Researcher: The target is DUF7455 domain-containing protein, and the binder is a nanobody.
Target sequence: MTTAVADRTLTAADRCDRCGAQAYVRVVLETSGGELLFCGHHARAVEATLRPQTSEWHDETSRLHEKAAVPAE
Starting binder sequence: QVQLVESGGGLVQAGGSLRLSCAASGRTISIDIIAWFRQAPGKEREFVAAVDSGGSTYYADSVKGRFTISRDNAKNTVFLQMNSLKPEDTAVYYCAATPIRITTYEEEGFIYWGQGTQVTVSS

Structure prediction before any mutation:
């Protein structure tokens, strides 16, 4: 298991497609290959319906638990 | 970068008709499920009608027989024809789109939303 030396694909600039808050989940739709981004709230709200039809479910919500996100300024 | 813009709302007398339009940009909507929702003041947003990617249509019981959803692929636009309007149809009507396959028409399944258009039916 790699420590993730590579940075996350999601940053504060990545916004939830539903509400515009910071996104912590990126998914790829199996049929179309389309990407969607979600905040933790909307990812949870849609997960039961959406997850079975995704080819990728990339979840970075663990970063909500690590610390008050302090951007490298 | 799907953008949805509703139009056609307004004030109409009970028994009248209105036709709402939802113009999409940023992608072709023929592969999405497109739906209309509505929200009256103090009430939760509720499903009105949908058309899926295969062209099948679905309606809430409260509007069956009065409302018709349709699609014009050449214009990348979806319409809601509302006939026999009642004061209880007064609401803000929202166009919504989803690339997700869904089996229930709950707002959580819809990703892209318009700003809404007001429909007021006077008695």
């Amino acid at each position: 298991m790699t420590t993730a030396v590579a940075d996350r694909t999601l940053t504060a600039a990545d916004r939830c497609d539903r509400c515009g808050a910071q996104a912590y989940v990126r998914v790829v739709l199996e049929t179309s290959g389309g990407e969607l981004l979600f905040c933790g709230h909307h990812a949870r709200a849609v997960e039961a319906t959406l997850r079975p039809q995704t080819s990728e479910w990339h979840d970075e919500t663990s970063r909500l638990h690590e610390k008050a996100a302090v951007p490298a300024e | 970068q799907v953008q949805l813009v509703e139009s056609g709302g307004g004030l109409v007398q009970a028994g009248g008709s209105l036709r709402l339009s939802c113009a999409a940009s940023g992608r072709t909507i023929s592969i999405d499920i497109i739906a209309w929702f509505r929200q009256a003041p103090g009430k939760e947003r509720e499903f009105v009608a949908a058309v899926d990617s295969g062209g099948s249509t679905y309606y809430a019981d409260s509007v069956k027989g009065r409302f018709t959803i349709s699609r014009d692929n050449a214009k990348n636009t979806v319409f809601l024809q509302m006939n026999s309007l009642k004061p209880e149809d007064t609401a803000v009507y929202y166009c919504a789109a989803t690339p997700i396959r869904i089996t229930t028409y709950e707002e959580e399944g819809f990703i892209y939303w318009g700003q809404g258009t007001q429909v007021t039916v006077s008695s």

Modeller: Every structure and binding effect discussed here is a computed estimate, and only experiments could confirm it.

Researcher: Numbering runs straight along each chain, not by an antibody scheme. The first design changes the binder's CDR3 loop: Arg101→Val, Ile102→Gln and Ile111→Glu. Arg101 makes a backbone hydrogen bond to the target's Gln53, Ile102 grazes Thr49, and Ile111 packs against Asp17, Leu36 and Phe38. Should I prioritize this triple replacement when choosing which binders to make?

Modeller: No, deprioritize it; predicted binding falls sharply, and the starting design remains the best design so far. The model finds no dependable placement for the variant, so its new contacts can't be read. One likely factor is glutamate's negative charge, poorly suited to a greasy patch beside the target's own acidic Asp17.

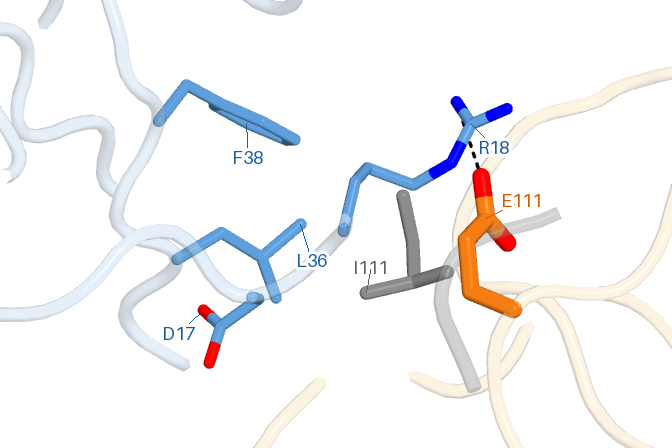
Ile111→Glu near the target's Asp17, Arg18, Leu36 and Phe38, with the old side chain gray, the new one orange and the target blue. Here and below, any dashes link polar atoms that lie close in one sampled model; the text follows the consensus of the predictions, so the two can differ.

Researcher: Next, Phe110→Leu with Ile111→Gly, both in CDR3. Phe110 only brushes the target's Arg18, while Ile111 has the Asp17, Leu36 and Phe38 packing. Would you keep this variant or drop it?

Modeller: Drop it; binding is predicted to suffer badly, and the starting design still leads. Again the modelled pose is too uncertain to list contacts. Glycine has no side chain to cover Leu36 and Phe38, which probably matters, though the Phe110 replacement can't be separated from it.

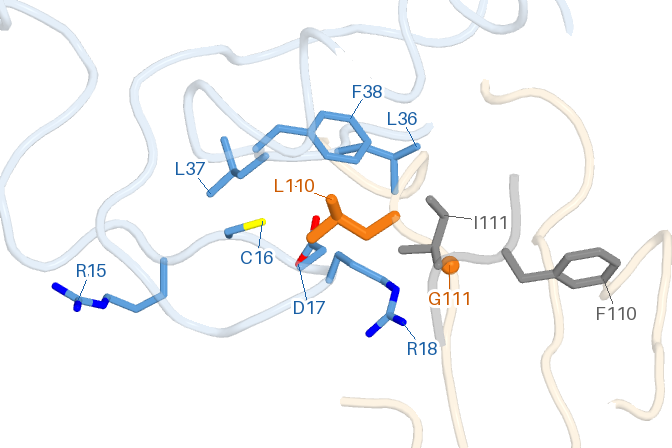
Ile111→Gly and Phe110→Leu, laid onto the earlier design's pose, near the target's Asp17, Arg18, Leu36 and Phe38.

Researcher: Now Ile100→Ser and Gly109→Ala, also in CDR3. Ile100 packs on the target's Leu36 and Leu50; Gly109 has no steady contact. Is this pair a gain-of-affinity substitution?

Modeller: No, it is predicted to reduce affinity by a large margin, so the starting design stays in front. No reliable interface emerges. Serine is smaller and more polar than isoleucine, so it likely suits the two leucines less well; alanine's share is unknown.

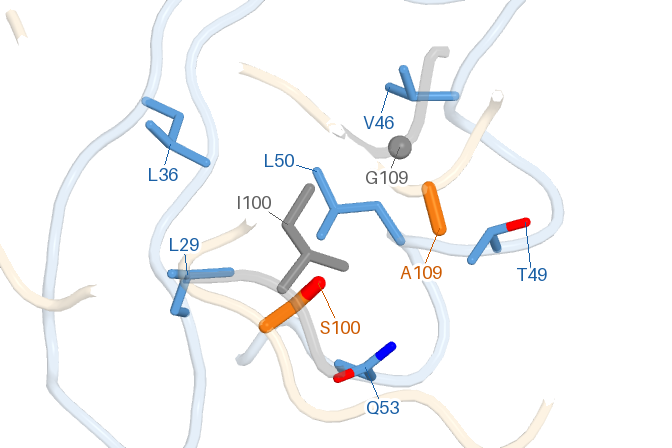
Ile100→Ser and Gly109→Ala near the target's Leu36, Val46, Thr49 and Leu50.

Researcher: Take Pro99→Lys with Arg101→Ser. In CDR3, Pro99 packs on the target's Leu29 and Leu36, and Arg101 has its backbone bond to Gln53. Real talk, is this bad news for binding?

Modeller: Yes, predicted binding suffers heavily, and the starting design is kept. The variant's position on the target is unresolved. Lysine puts a positive charge where proline met two leucines, a plausible cause, but the Arg101 replacement could contribute too.

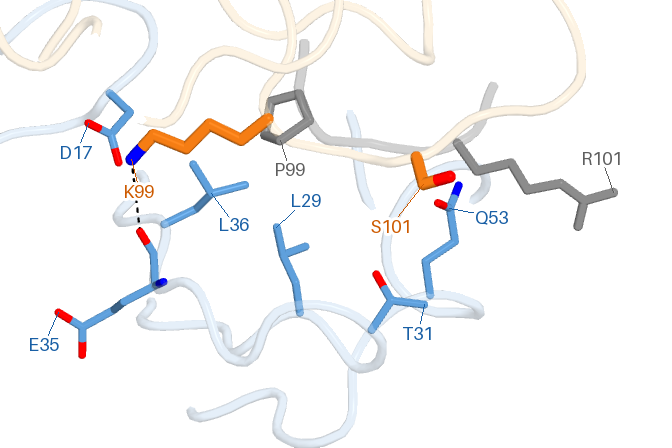
Pro99→Lys and Arg101→Ser near the target's Leu29, Thr31, Leu36 and Gln53.

Researcher: A milder change at 100: Ile100→Val, joined by Glu107→Phe. Ile100 sits on Leu36 and Leu50, and Glu107, further along CDR3, lightly touches the target's Arg18. Should I prioritize this design?

Modeller: No, deprioritize it; binding is predicted to fall, and the starting design remains best. The pose isn't trustworthy enough to show what replaces the old contacts. Valine is slightly smaller than isoleucine and may fill the site less fully, but Phe107 may be equally responsible.

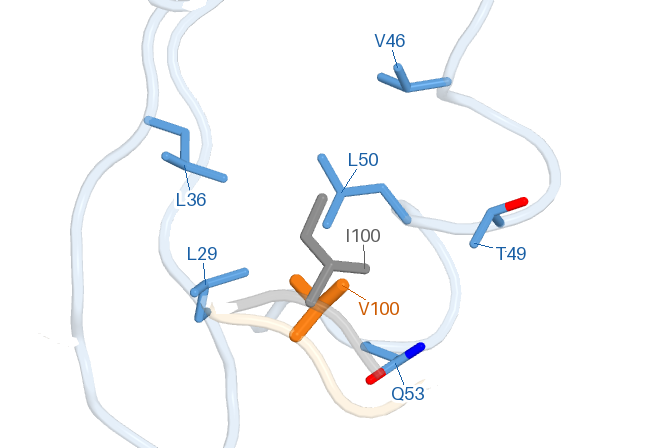
Ile100→Val near the target's Leu36, Val46, Thr49 and Leu50.

Researcher: What about Gly109→Tyr with Ile111→Leu in CDR3? Gly109 has no steady target contact, and Ile111 packs on Asp17, Leu36 and Phe38. Keep the variant or drop it?

Modeller: Keep it; binding is predicted to improve, and this becomes the best design so far. Tyr109 now packs on the target's helix residues Val46 and Thr49 and hydrogen-bonds to Thr49. Leu111 holds Leu36 and Phe38 but gives up Asp17. The likely gain is a large side chain where glycine offered none.

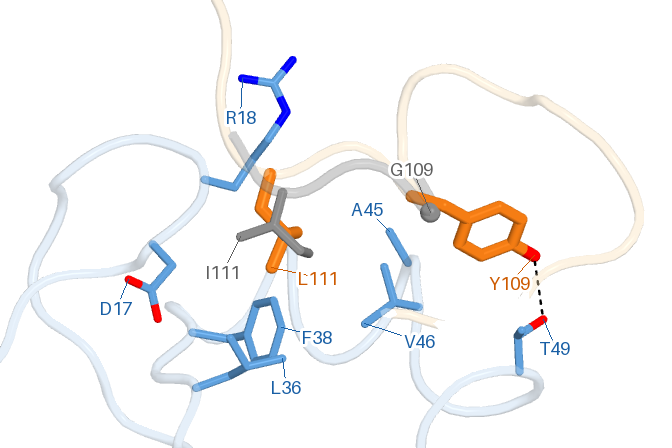
Gly109→Tyr and Ile111→Leu near the target's Leu36, Phe38, Val46 and Thr49.

Researcher: Building on that, Thr104→Glu and Leu111→Ile. Thr104, in CDR3, has no steady contact; Leu111 packs on Leu36 and Phe38. Is this a gain-of-affinity substitution?

Modeller: Yes, affinity is predicted to improve, and this design takes the lead. Glu104 still has no steady contact. Ile111 packs on Asp17 and Phe38, regaining the first but losing Leu36. That is an exchange rather than a clear gain, so the contacts don't explain the result.

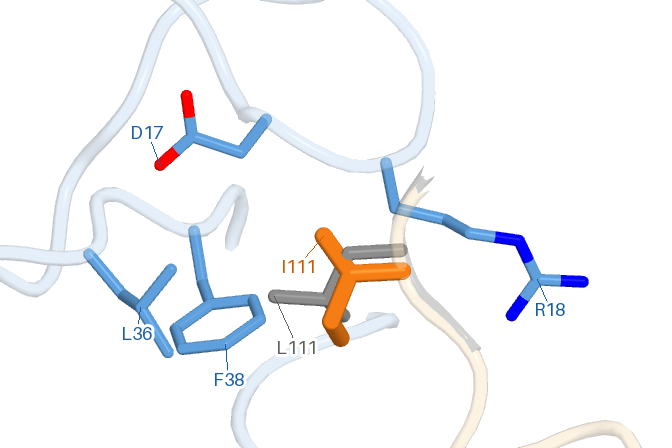
Leu111→Ile near the target's Asp17, Arg18, Leu36 and Phe38.

Researcher: Then Ile102→Val and Phe110→Trp, both in CDR3. Ile102 grazes the target's Thr49, and Phe110 skims Arg18. Real talk, is this bad news for binding?

Modeller: Yes, binding is predicted to suffer, so the best design so far is unchanged. Val102 loses the light touch on Thr49, perhaps because it is smaller, while Trp110 still only skims Arg18. Those marginal differences don't account for the drop with any certainty.

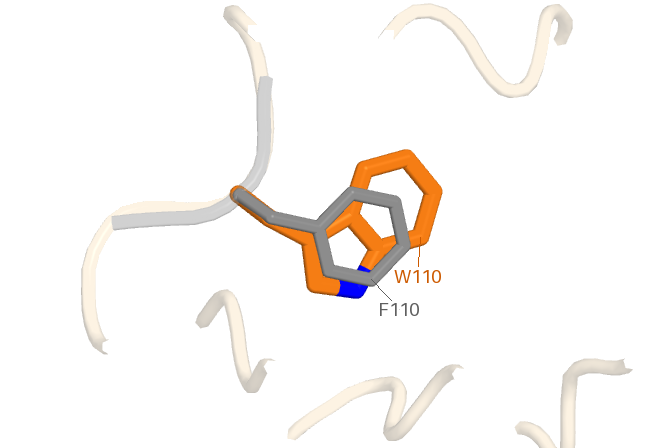
Phe110→Trp, with no target residue close enough to be drawn.

Researcher: Consider Pro99→Ser with Tyr112→Trp. Pro99 packs on Leu29 and Leu36; Tyr112, near the end of CDR3, lightly meets the target's Asp17 and Leu36. Should I prioritize this design?

Modeller: No, deprioritize it; predicted binding falls, and the best design so far stands. Trp112 packs on Leu36, Ile111 also gains Leu36, and Ile100 gains Val46. Ser99, however, merely grazes the two leucines. Small, polar serine is probably a weaker match there, and the gains evidently don't compensate.

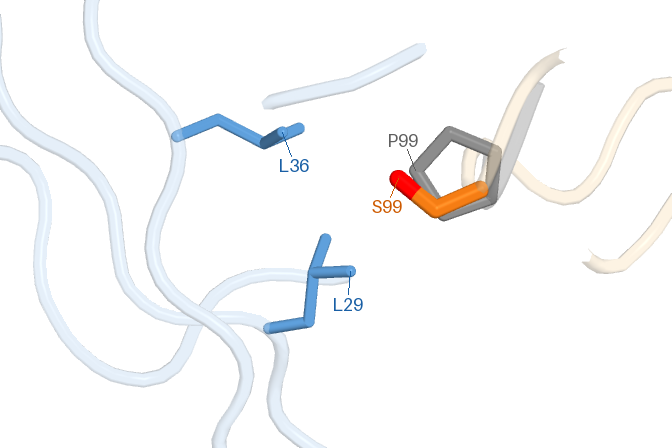
Pro99→Ser near the target's Leu29 and Leu36.

Researcher: Next come Arg101→Asn and Glu107→Tyr. In the best design so far, Arg101 packs on the target's Thr31 as well as making the backbone bond to Gln53; Glu107 has no steady contact. Would you keep this variant or drop it?

Modeller: Drop it; binding is predicted to suffer, and the previous leader is retained. Asn101 keeps the backbone bond but loses Thr31, while Tyr107 gains a hydrogen bond to Arg18. Asparagine's shorter side chain may explain the lost packing, which the new bond doesn't appear to offset.

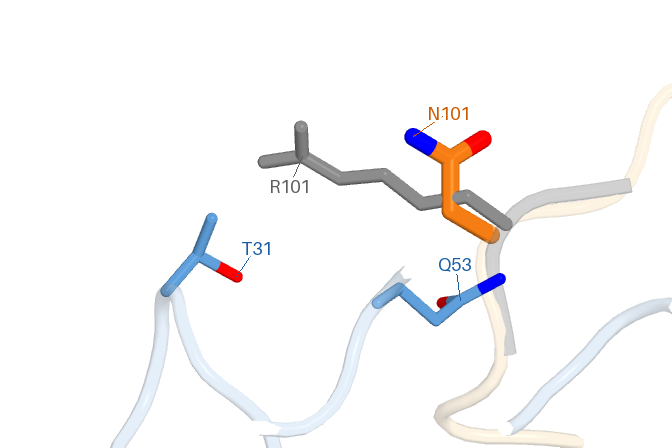
Arg101→Asn near the target's Thr31 and Gln53.

Researcher: Three replacements now: Ile31→Gly in CDR1, plus Glu106→Pro and Tyr109→Leu in CDR3. Ile31 grazes the target's Ser32, Glu106 has no steady contact, and Tyr109 packs on Val46 and Thr49 with a hydrogen bond to Thr49. Is this a gain-of-affinity substitution?

Modeller: Yes, affinity is predicted to improve, and this is the new best design so far. Leu109 keeps the packing on Val46 and Thr49 without the hydrogen bond. Gly31 and Pro106 make no steady contact. Leucine's greasy side chain may suit Val46, but the three replacements can't be credited separately.

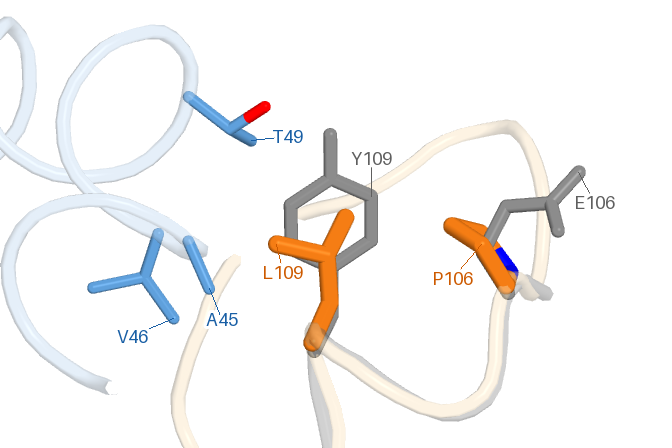
Tyr109→Leu and Glu106→Pro near the target's Ala45, Val46 and Thr49.

Researcher: From there, Glu108→Asp, Phe110→Pro and Tyr112→Trp, all in CDR3. The old side chains touch the target only lightly: Glu108 at Ala45 and Val46, Phe110 at Arg18, Tyr112 at Asp17 and Leu36. Real talk, bad news for binding?

Modeller: Yes, predicted binding suffers greatly, and the best design so far holds. The model can't place the variant with confidence. Proline is unusually rigid and may disturb the loop's shape, but nothing here separates its effect from the other two.

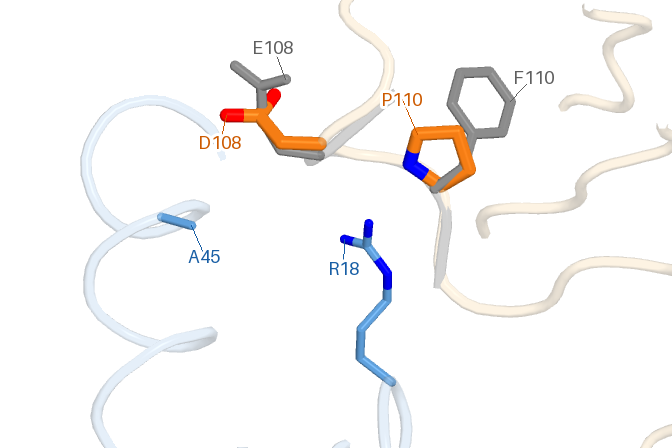
Glu108→Asp and Phe110→Pro near the target's Arg18 and Ala45.

Researcher: Try Ile100→Val, Arg101→Lys and Phe110→Leu. In CDR3, Ile100 now packs on Val46 and Leu50, Arg101 on Thr31 with its backbone bond to Gln53, and Phe110 brushes Arg18. Should I prioritize this design?

Modeller: No, deprioritize it; binding is predicted to fall steeply, leaving the best design so far in place. Val100 keeps Leu50 but loses Val46; Lys101 keeps the backbone bond but loses Thr31; Leu110 still brushes Arg18. The binder's framework Arg45 also moves out of range of the like-charged Arg18, which should help if anything. Lost packing is the likelier reason.

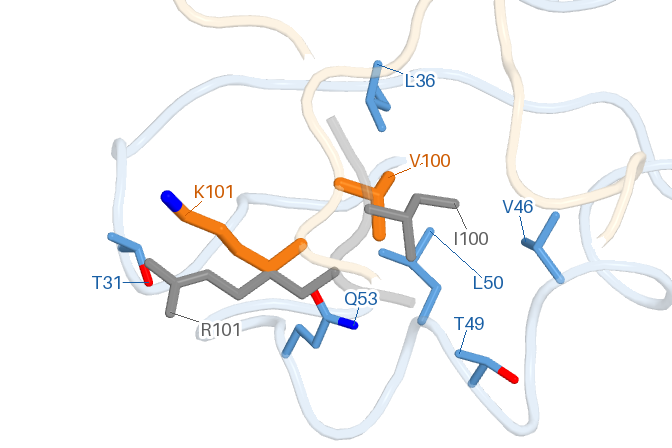
Ile100→Val and Arg101→Lys near the target's Thr31, Val46, Leu50 and Gln53.

Researcher: Another CDR3 trio: Ile102→Phe, Glu108→Pro and Phe110→Gln. The originals make only slight contacts, with Thr49, with Ala45 and Val46, and with Arg18 respectively. Keep this variant or drop it?

Modeller: Drop it; binding is predicted to suffer severely, and the leader doesn't change. No dependable pose comes out. The replacements alter size, charge and flexibility all at once, so the cause stays open.

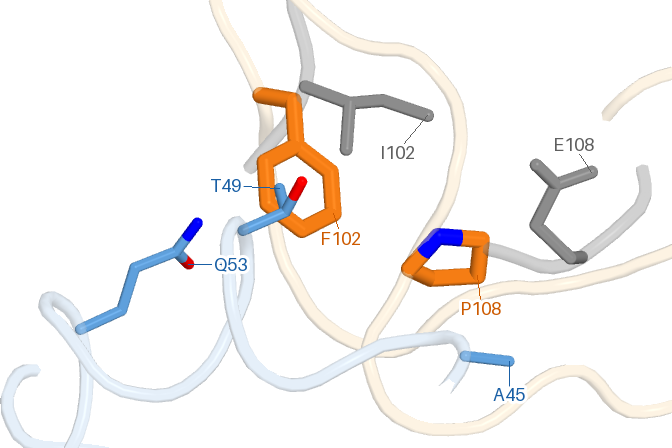
Ile102→Phe and Glu108→Pro, laid onto the earlier design's pose, near the target's Ala45, Thr49 and Gln53.

Researcher: Now Ile100→Thr with Glu108→Val, again in CDR3. Ile100 packs on Val46 and Leu50, and Glu108 lightly touches Ala45 and Val46. Is this a gain-of-affinity substitution?

Modeller: No, it is predicted to reduce affinity strongly, and the best design so far survives. Its interface is unresolved. Threonine is smaller and more polar than isoleucine, so it may serve Val46 and Leu50 poorly, though Val108 remains a possible contributor.

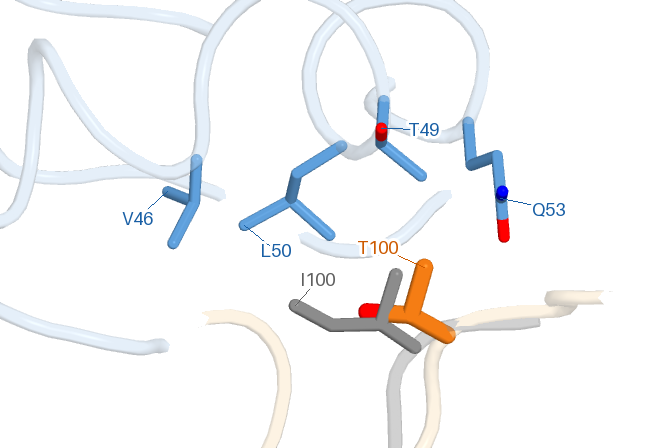
Ile100→Thr near the target's Val46, Thr49, Leu50 and Gln53.

Researcher: And Ile102→Gln with Leu109→Phe? In CDR3, Ile102 grazes Thr49 and Leu109 packs on Val46 and Thr49. Real talk, is this bad news for binding?

Modeller: Yes, predicted binding suffers substantially, and the best design so far keeps its place. Yet Gln102 still grazes Thr49, and Phe109 still packs on Val46 and Thr49. The listed contacts don't explain the loss.

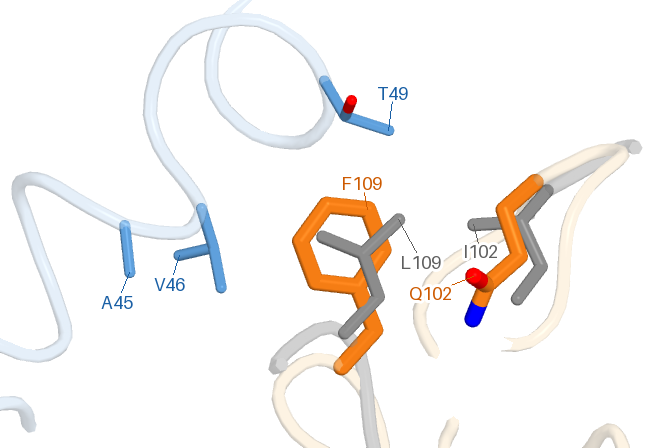
Leu109→Phe and Ile102→Gln near the target's Ala45, Val46 and Thr49.

Researcher: Which design is best overall?

Modeller: The one with Ile31→Gly, Thr104→Glu, Glu106→Pro and Gly109→Leu relative to the start; position 111 is back to isoleucine. It is predicted to bind far better than the starting design, with a confidently modelled interface.
Best binder sequence: QVQLVESGGGLVQAGGSLRLSCAASGRTISGDIIAWFRQAPGKEREFVAAVDSGGSTYYADSVKGRFTISRDNAKNTVFLQMNSLKPEDTAVYYCAATPIRITEYPEELFIYWGQGTQVTVSS

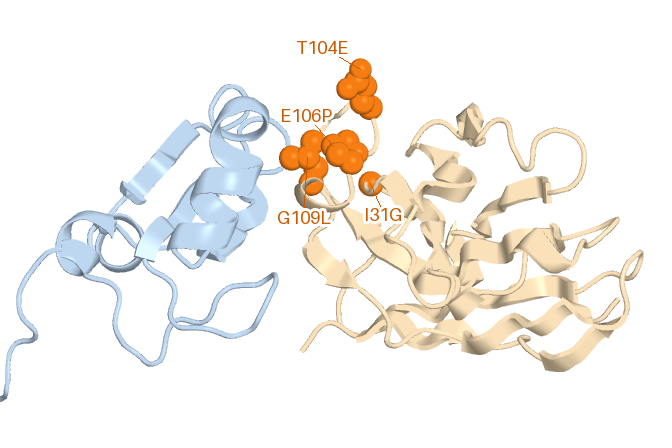
The whole complex, target pale blue and binder pale orange, with side chains that differ from the start as orange spheres.

Researcher: So what does this target want from a binder?

Modeller: The predictions favor a greasy CDR3 surface. Position 111 wants isoleucine or leucine against Leu36 and Phe38, with isoleucine also reaching Asp17; designs with glutamate or glycine there fare far worse. Position 100 favors isoleucine on Val46 and Leu50, since every design with valine, serine or threonine loses ground. Position 99 favors proline on Leu29 and Leu36 over lysine or serine.

Position 109 rewards filling: tyrosine, then leucine, appear in improved designs, whereas alanine and phenylalanine appear in weaker ones, so bulk alone isn't the rule. At 101, keep arginine: asparagine and lysine preserve the backbone bond to Gln53 but lose Thr31, and valine and serine designs also do worse.

Be wary of changing 102, 107, 108, 110 or 112, even where contacts look slight, because every design that does so is predicted to be worse. Near the target's Arg18, the binder's Trp113 offers useful packing, while Arg45 brings a like charge that may be a liability; neither was varied. Above all, avoid putting charged or small polar side chains against the leucines. Since replacements always came in groups, treat each of these lessons as a strong hint, not an isolated effect.